# Fitting an antibody to the helix-turn-helix domain of BvgA

How can an antibody cover an exposed hydrophobic loop while satisfying the polar and charged groups on the helices around it? That is the problem posed by this site on the LuxR-type helix-turn-helix domain of BvgA, from Bordetella bronchiseptica. Every structure and binding verdict here comes from computation rather than experiment.

Target sequence: DSTLISVLSNRELTVLQLLAQGMSNKDIADSMFLSNKTVSTYKTRLLQKLNATSLVELIDLAKRNN

Starting antibody Fv: VH: EVQLVESGGGLVQPGGSLRLSCAASGFTFRDYFMHWVRQSPGKGLEWVARIYPDDGSTRYADSVKGRFTISADTSKNTAYLQMNSLRAEDTAIYYCSRNRSTYNPSFGYWGQGTLVTVSS VL: DIQMTQSPILLSASVGDRVTITCRASQDIYYLLAWYQQRTNGSPRLLIYSADTLQSGVPSRFSGSRSGTDFTLTISSLQPEDIADYYCQQLGGGRATFGAGTKVEIK

Predicted complex (target, then binder):
Amino acid sequence: DSTLISVLSNRELTVLQLLAQGMSNKDIADSMFLSNKTVSTYKTRLLQKLNATSLVELIDLAKRNN
Amino acid sequence: EVQLVESGGGLVQPGGSLRLSCAASGFTFRDYFMHWVRQSPGKGLEWVARIYPDDGSTRYADSVKGRFTISADTSKNTAYLQMNSLRAEDTAIYYCSRNRSTYNPSFGYWGQGTLVTVSS
Amino acid sequence: DIQMTQSPILLSASVGDRVTITCRASQDIYYLLAWYQQRTNGSPRLLIYSADTLQSGVPSRFSGSRSGTDFTLTISSLQPEDIADYYCQQLGGGRATFGAGTKVEIK
């Protein structure tokens, strides 16, 4: 739901959407001019903010709400 | 204070070579993506290349691929643009730029630019 | 390749007018869009990042918005110091692509 996604910043939402497209950390980092470490930090924030325990759960959530 | 200072521009004949430098200060150089952007009359802004100094990874615009090489020397906090096989259409002001932050890729800092003129 | 179509090329307006510049991306770029101002003889200056977030030190009369692949920069009340060229820039796909630019002048 949009309410759940609404706690995310534009940058966090962008990373989530790219993950949902099947992109790896490296692909996302290259695409966004960010380091792999930065992308990993975003993924950790997404897991925490969305109360998810895995990447699969994150992607599933993104697909249901986008 | 973040500062970026470009140098190395000048007049060069077609087919020639030139190396630009971007001296950086005020931040941890290896942690930030660095870019070259050029601007010519009538064409506006064109991104040329970028480097991540920490691991040396690079990307290039198609218009310069194979002719230009971006590099960085972390011991000198300096990025370089080696320009070979120069053409008239490479005539431009060349800016270096840095990502706004380690988390945001917008071009947050810019130098004053250095002029490259490619002319017979 | 992601193309950015920026319009108008030239915008003439009076002091105090609300002015709008648009960029359309050829594919979804999410929020990976920035706006820059460049005054005569100056370097570009970041105004808006992440499509709608105002950079520190930029006057609040500037704002950005996104609707799908359409992006808008708005100056709510044009001031004489806003005479400049404006560029959008996409930051996706491992490349940065600038729009062609918009020259803003006071009539």

Numbering is sequential along each chain, with no antibody scheme applied. At the start, target F33 lies between the two antibody chains, surrounded by VH F33, H35, W47, R50 and F107 and by VL L91 and A96. Each variant is built on, and compared with, the best design so far, called the incumbent.

## The VH loops around target F33 and Y42

Q: What does VH F33N do in CDR-H1?

A: It is predicted to impair binding. The phenylalanine rests against target F33 and L34, whereas the asparagine variant cannot be placed reliably. A small amide probably covers these hydrophobic residues poorly. The starting design stays.

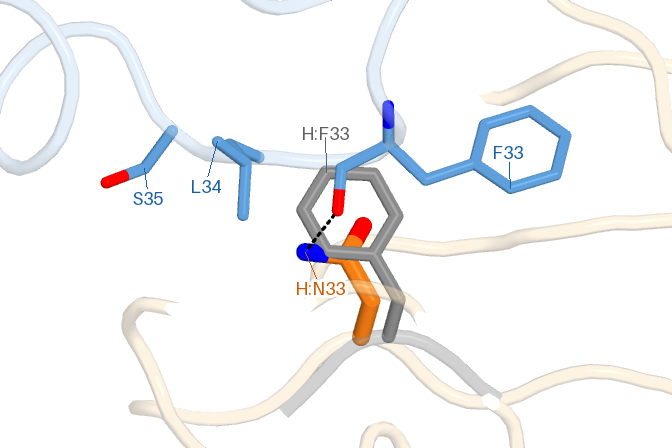
VH F33N beside target F33, L34 and S35, with the old side chain gray, the new one orange and target residues blue. Throughout, dashed lines are the polar contacts of just the one model drawn; the text follows the consensus of the predictions, so the two can differ.

Q: And VH F33K, at the same position?

A: Predicted affinity falls sharply. The packing on target F33 and L34 again gives way to an uncertain pose. Lysine is longer than asparagine, but its charge is presumably costly beside nonpolar groups. Phenylalanine is retained.

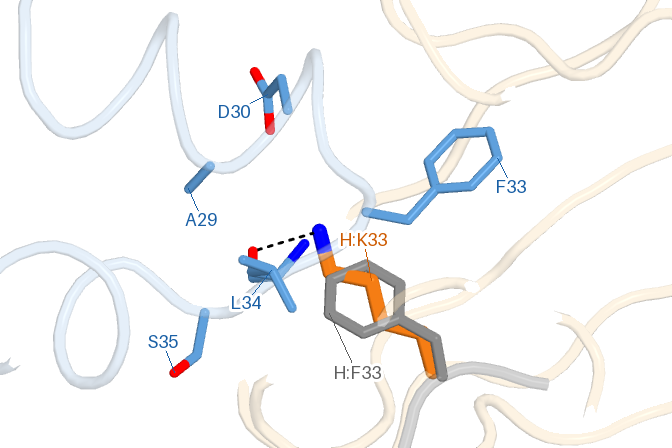
VH F33K with target A29, D30, F33, L34 and S35.

Q: How does VH N99Q+Y103L fare in CDR-H3?

A: The pair is predicted to be neutral and is not adopted. VH Q99 only grazes target F33, losing the asparagine's hydrogen bond to that backbone, and VH F107 stops packing there. VH L103 keeps the tyrosine's contacts with target T38 and Y42, but not T41. Either mutation could mask the other's effect.

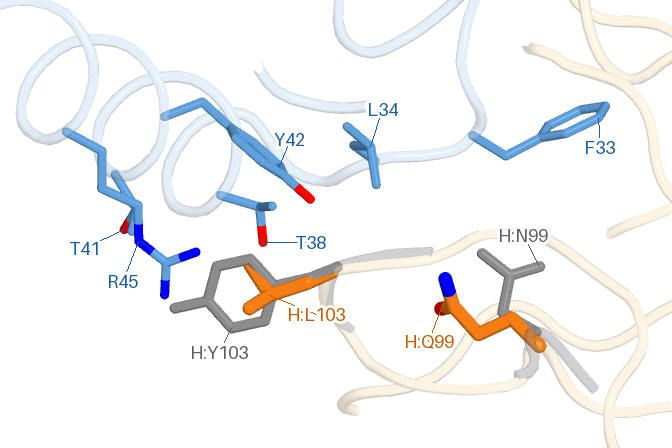
VH N99Q+Y103L with target F33, T38, T41 and Y42.

Q: What follows from VH Y52E in CDR-H2?

A: The modelled interface deteriorates greatly, so tyrosine stays. Its ring lies against target S35, while the glutamate variant has no dependable pose. Lost ring packing, added charge or both may be responsible.

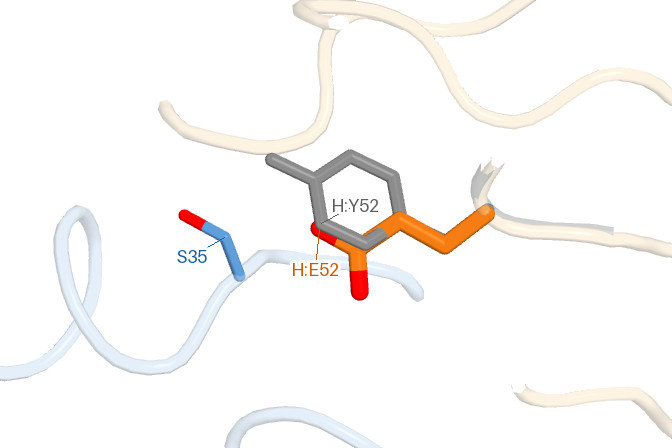
VH Y52E near target S35, with the variant laid onto the earlier design's pose.

Q: What about VH Y103M alone?

A: Predicted affinity rises, and this variant becomes the incumbent. Like tyrosine, methionine packs against target T38, T41 and Y42 and hydrogen-bonds to Y42 through its own backbone. These unchanged contacts do not explain the gain, though a flexible nonpolar chain may fit the helix more comfortably.

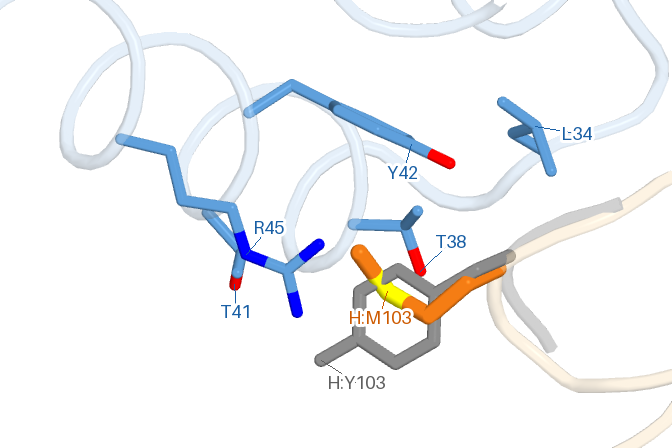
VH Y103M with target T38, T41, Y42 and R45.

## The rim and the patch around target M32

Q: What happens with VH F107M + VL S50T?

A: The combination is predicted to be harmful and is dropped. In CDR-H3, methionine loses the phenylalanine's faint contact with target F33. In CDR-L2, threonine keeps the backbone hydrogen bond to target N10. VH S101 and N104 gain hydrogen bonds to target S35 and R11, respectively, while VH T102 releases target T38 and VH M103 leaves T38 and T41. Neither mutation can be blamed alone.

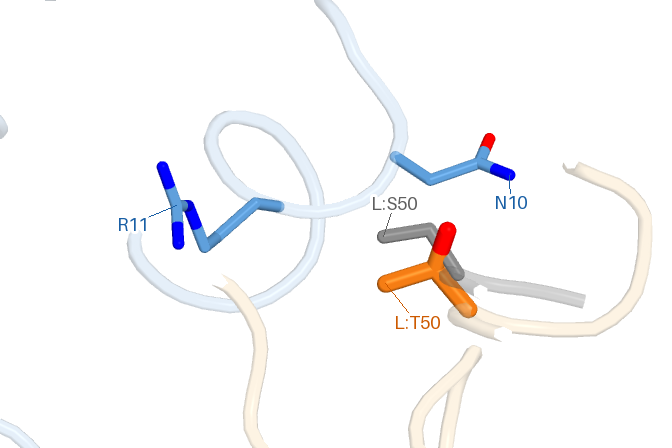
VL S50T beside target N10 and R11.

Q: What does VH D54E, in CDR-H2, change?

A: The modelled interface deteriorates, and aspartate is kept. Neither acid touches the target steadily. The backbone of VH S101 gains bonds to target S35 and T38, while VH T102 loses target T38 and VH M103 loses T38 and T41. This indirect exchange offers no clear explanation.

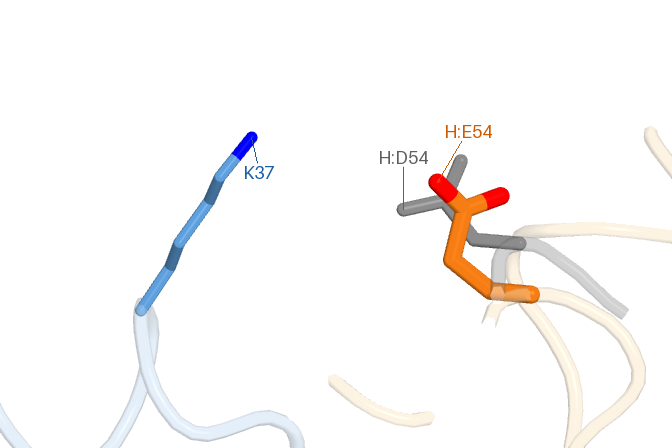
VH D54E with target K37.

Q: How does VH T102S + VL L32Y compare?

A: It is predicted to be strongly deleterious and is set aside. In the incumbent, the VH T102 backbone bonds to target T38, and VL L32 in CDR-L1 nestles against target T14 and M32. The variant's placement is uncertain. Tyrosine might crowd the leucine's space, but its effect is not isolated.

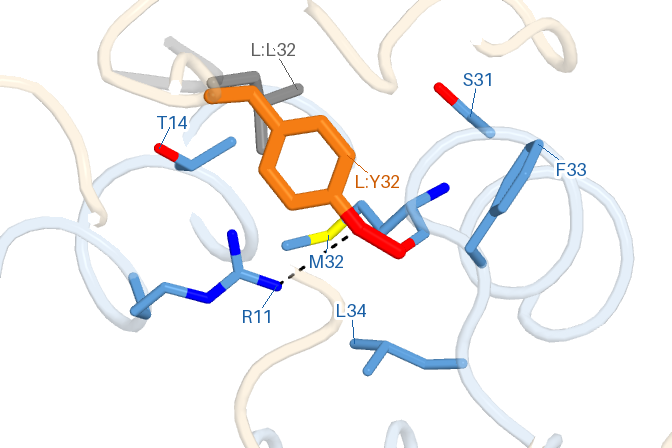
VL L32Y with target R11, T14, S31 and M32.

Q: What comes of VH M103E+P105V?

A: Predicted affinity falls steeply, leaving the incumbent in place. VH M103 covers target T38, T41 and Y42, and VH P105 meets target M32, F33 and L34, but no trustworthy pose emerges once both are replaced. Charge at a packing position, or a change in loop shape, could account for this.

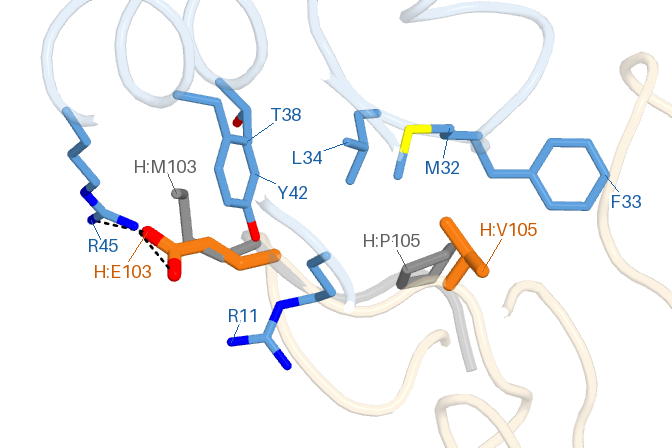
VH M103E+P105V with target M32, F33, L34, T38 and Y42.

## The VL loops and the helices they face

Q: What is the effect of VL G92F in CDR-L3?

A: It is predicted to improve binding and is carried forward. Glycine scarcely reaches target S31, whereas phenylalanine packs against both S31 and L18, plausibly covering unused hydrophobic surface. CDR-H3 exchanges the same contacts as with VH D54E, so that rearrangement alone does not decide the outcome.

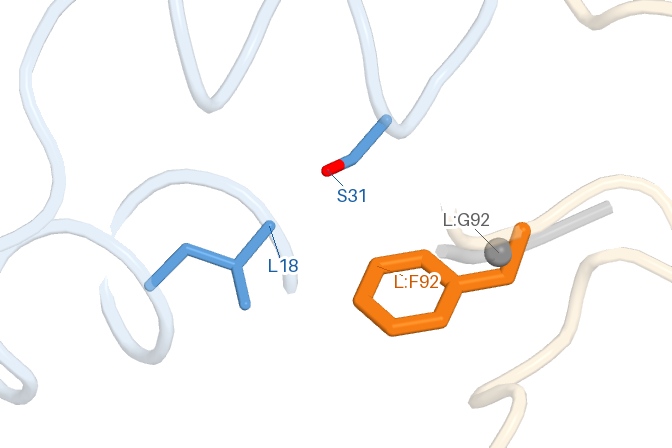
VL G92F with target L18 and S31.

Q: Where does VL Y30E+L91Y lead?

A: The modelled interface deteriorates severely, and both mutations are discarded. VL Y30 lies along target T14, Q17 and L18 and hydrogen-bonds to Q21, while VL L91 touches target F33. The variant has no credible pose. Stripping a ring from the helix and crowding the pocket are both possible causes.

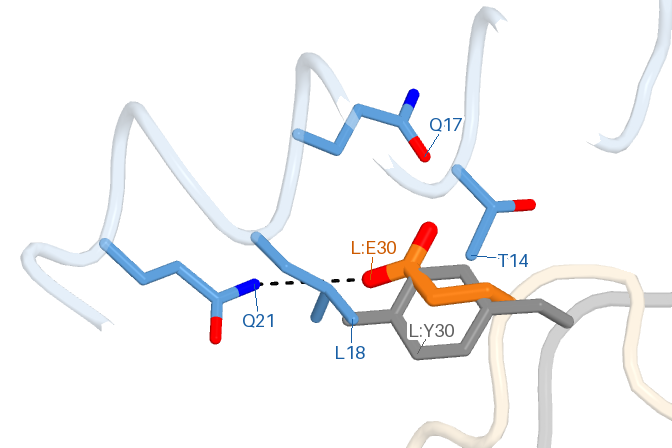
VL Y30E with target T14, Q17, L18 and Q21.

Q: What does VL A51V do in CDR-L2?

A: Predicted affinity is essentially unchanged, and alanine stays. Neither residue makes steady contact with the target, which probably explains the tolerance.

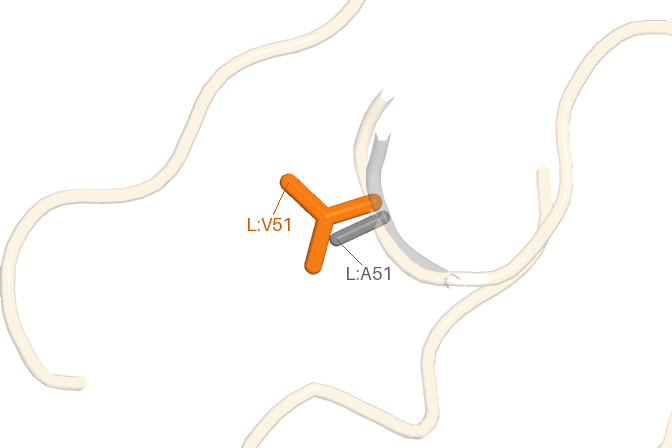
VL A51V, with no target residue close enough to be drawn.

Q: And VH T102W + VL Y31K?

A: Together they are predicted to impair binding badly, so neither is kept. In this incumbent, the VH T102 backbone bonds to target R11, and VL Y31 spreads over target N10, R11, T14 and M32. The variant cannot be positioned with confidence. Lysine might repel target R11, or tryptophan might be too bulky.

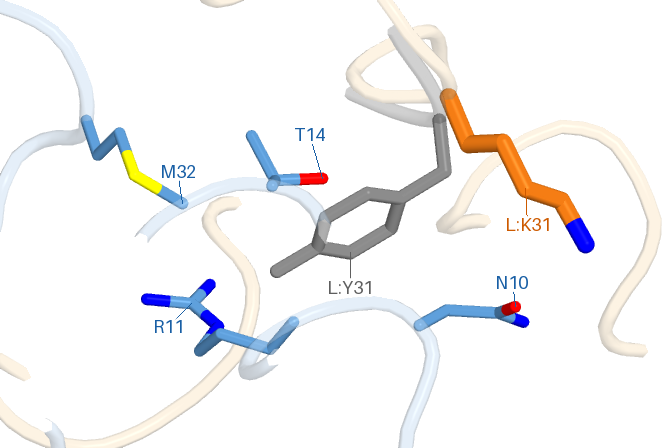
VL Y31K with target N10, R11, T14 and M32.

## CDR-H3 and its VL neighbours

Q: How does VH N104D+P105S turn out?

A: The pair is predicted to be beneficial and joins the incumbent. Serine keeps the proline's packing on target F33 and adds a hydrogen bond to the target M32 backbone. Aspartate rests against target R11, where asparagine made a hydrogen bond. VH T102 regains target T38 and VH M103 regains T38 and T41, as VH S101 lets go. The new bond and charge attraction may both help, but their shares are unknown.

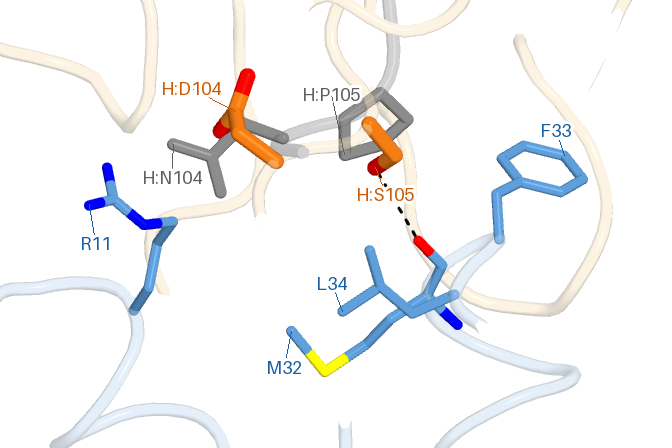
VH N104D+P105S with target R11, M32, F33 and L34.

Q: What does VL A51V do in this background?

A: It is again predicted to be neutral and is left out. Valine now brushes target N10, which alanine does not steadily contact. VH F33 also gains packing on target S35, and the VL Y31 backbone bonds to target T14. Extra contacts need not raise predicted affinity.

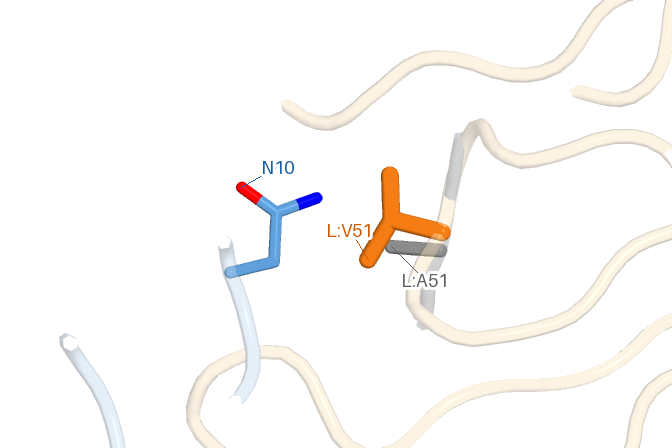
VL A51V near target N10.

Q: What results from VH M103D + VL F92G?

A: Predicted affinity falls, and the incumbent stands. Aspartate preserves the backbone bond to target Y42 but loses methionine's packing on T38, T41 and Y42. Glycine gives up target L18 and only skims S31. Lost nonpolar coverage at either position or both is the likely cause.

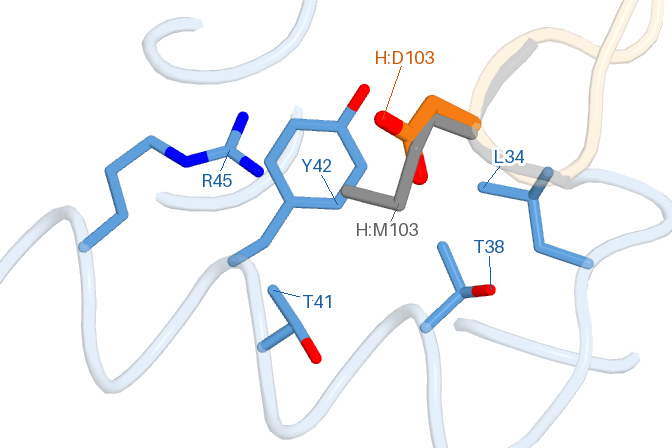
VH M103D with target T38, T41, Y42 and R45.

Q: How about VH R100L?

A: It is predicted to be harmless, but brings no clear gain and is not adopted. Neither arginine nor leucine engages the target steadily, and new packing between VH F33 and target S35 makes no evident difference.

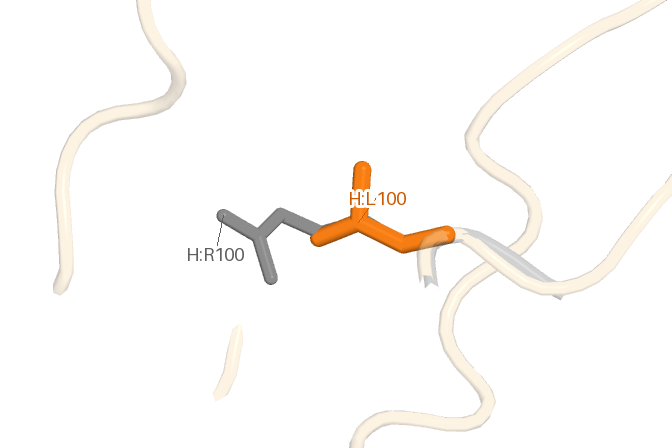
VH R100L, with no target residue near enough to be drawn.

## The whole interface

The best design carries VH Y103M+N104D+P105S and VL G92F. Its modelled interface improves greatly on the start and is predicted with confidence.

Final sequence: VH: EVQLVESGGGLVQPGGSLRLSCAASGFTFRDYFMHWVRQSPGKGLEWVARIYPDDGSTRYADSVKGRFTISADTSKNTAYLQMNSLRAEDTAIYYCSRNRSTMDSSFGYWGQGTLVTVSS VL: DIQMTQSPILLSASVGDRVTITCRASQDIYYLLAWYQQRTNGSPRLLIYSADTLQSGVPSRFSGSRSGTDFTLTISSLQPEDIADYYCQQLFGGRATFGAGTKVEIK

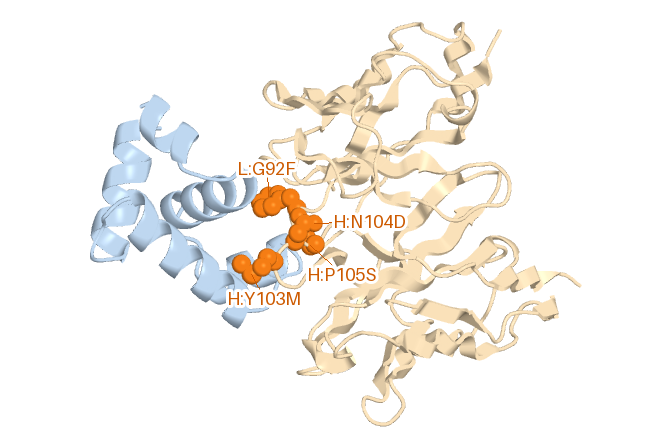
The final complex, with the target pale blue, the binder pale orange and side chains that differ from the start as orange spheres.

The predictions favor a largely aromatic and aliphatic pocket around target F33, including a ring at VH 33, with tyrosine at VH 52 beside target S35. On the flanking helices they favor nonpolar cover: methionine at VH 103 against target T38, T41 and Y42, and phenylalanine at VL 92 against target L18 and S31. Single mutations support each of these choices.

Evidence from paired mutations is less specific. It favors aspartate at VH 104, near target R11, together with serine at VH 105, bonding to the target M32 backbone. It also supports keeping tyrosines at VL 30 and 31 and leucines at VL 32 and 91.

The main thing to avoid is charge in place of an aromatic or nonpolar packing residue, since predicted affinity falls in every variant that includes such a change. Swapping either VL leucine for tyrosine is also suspect, and even a conservative mutation without direct contact, such as VH D54E, can be costly in the model.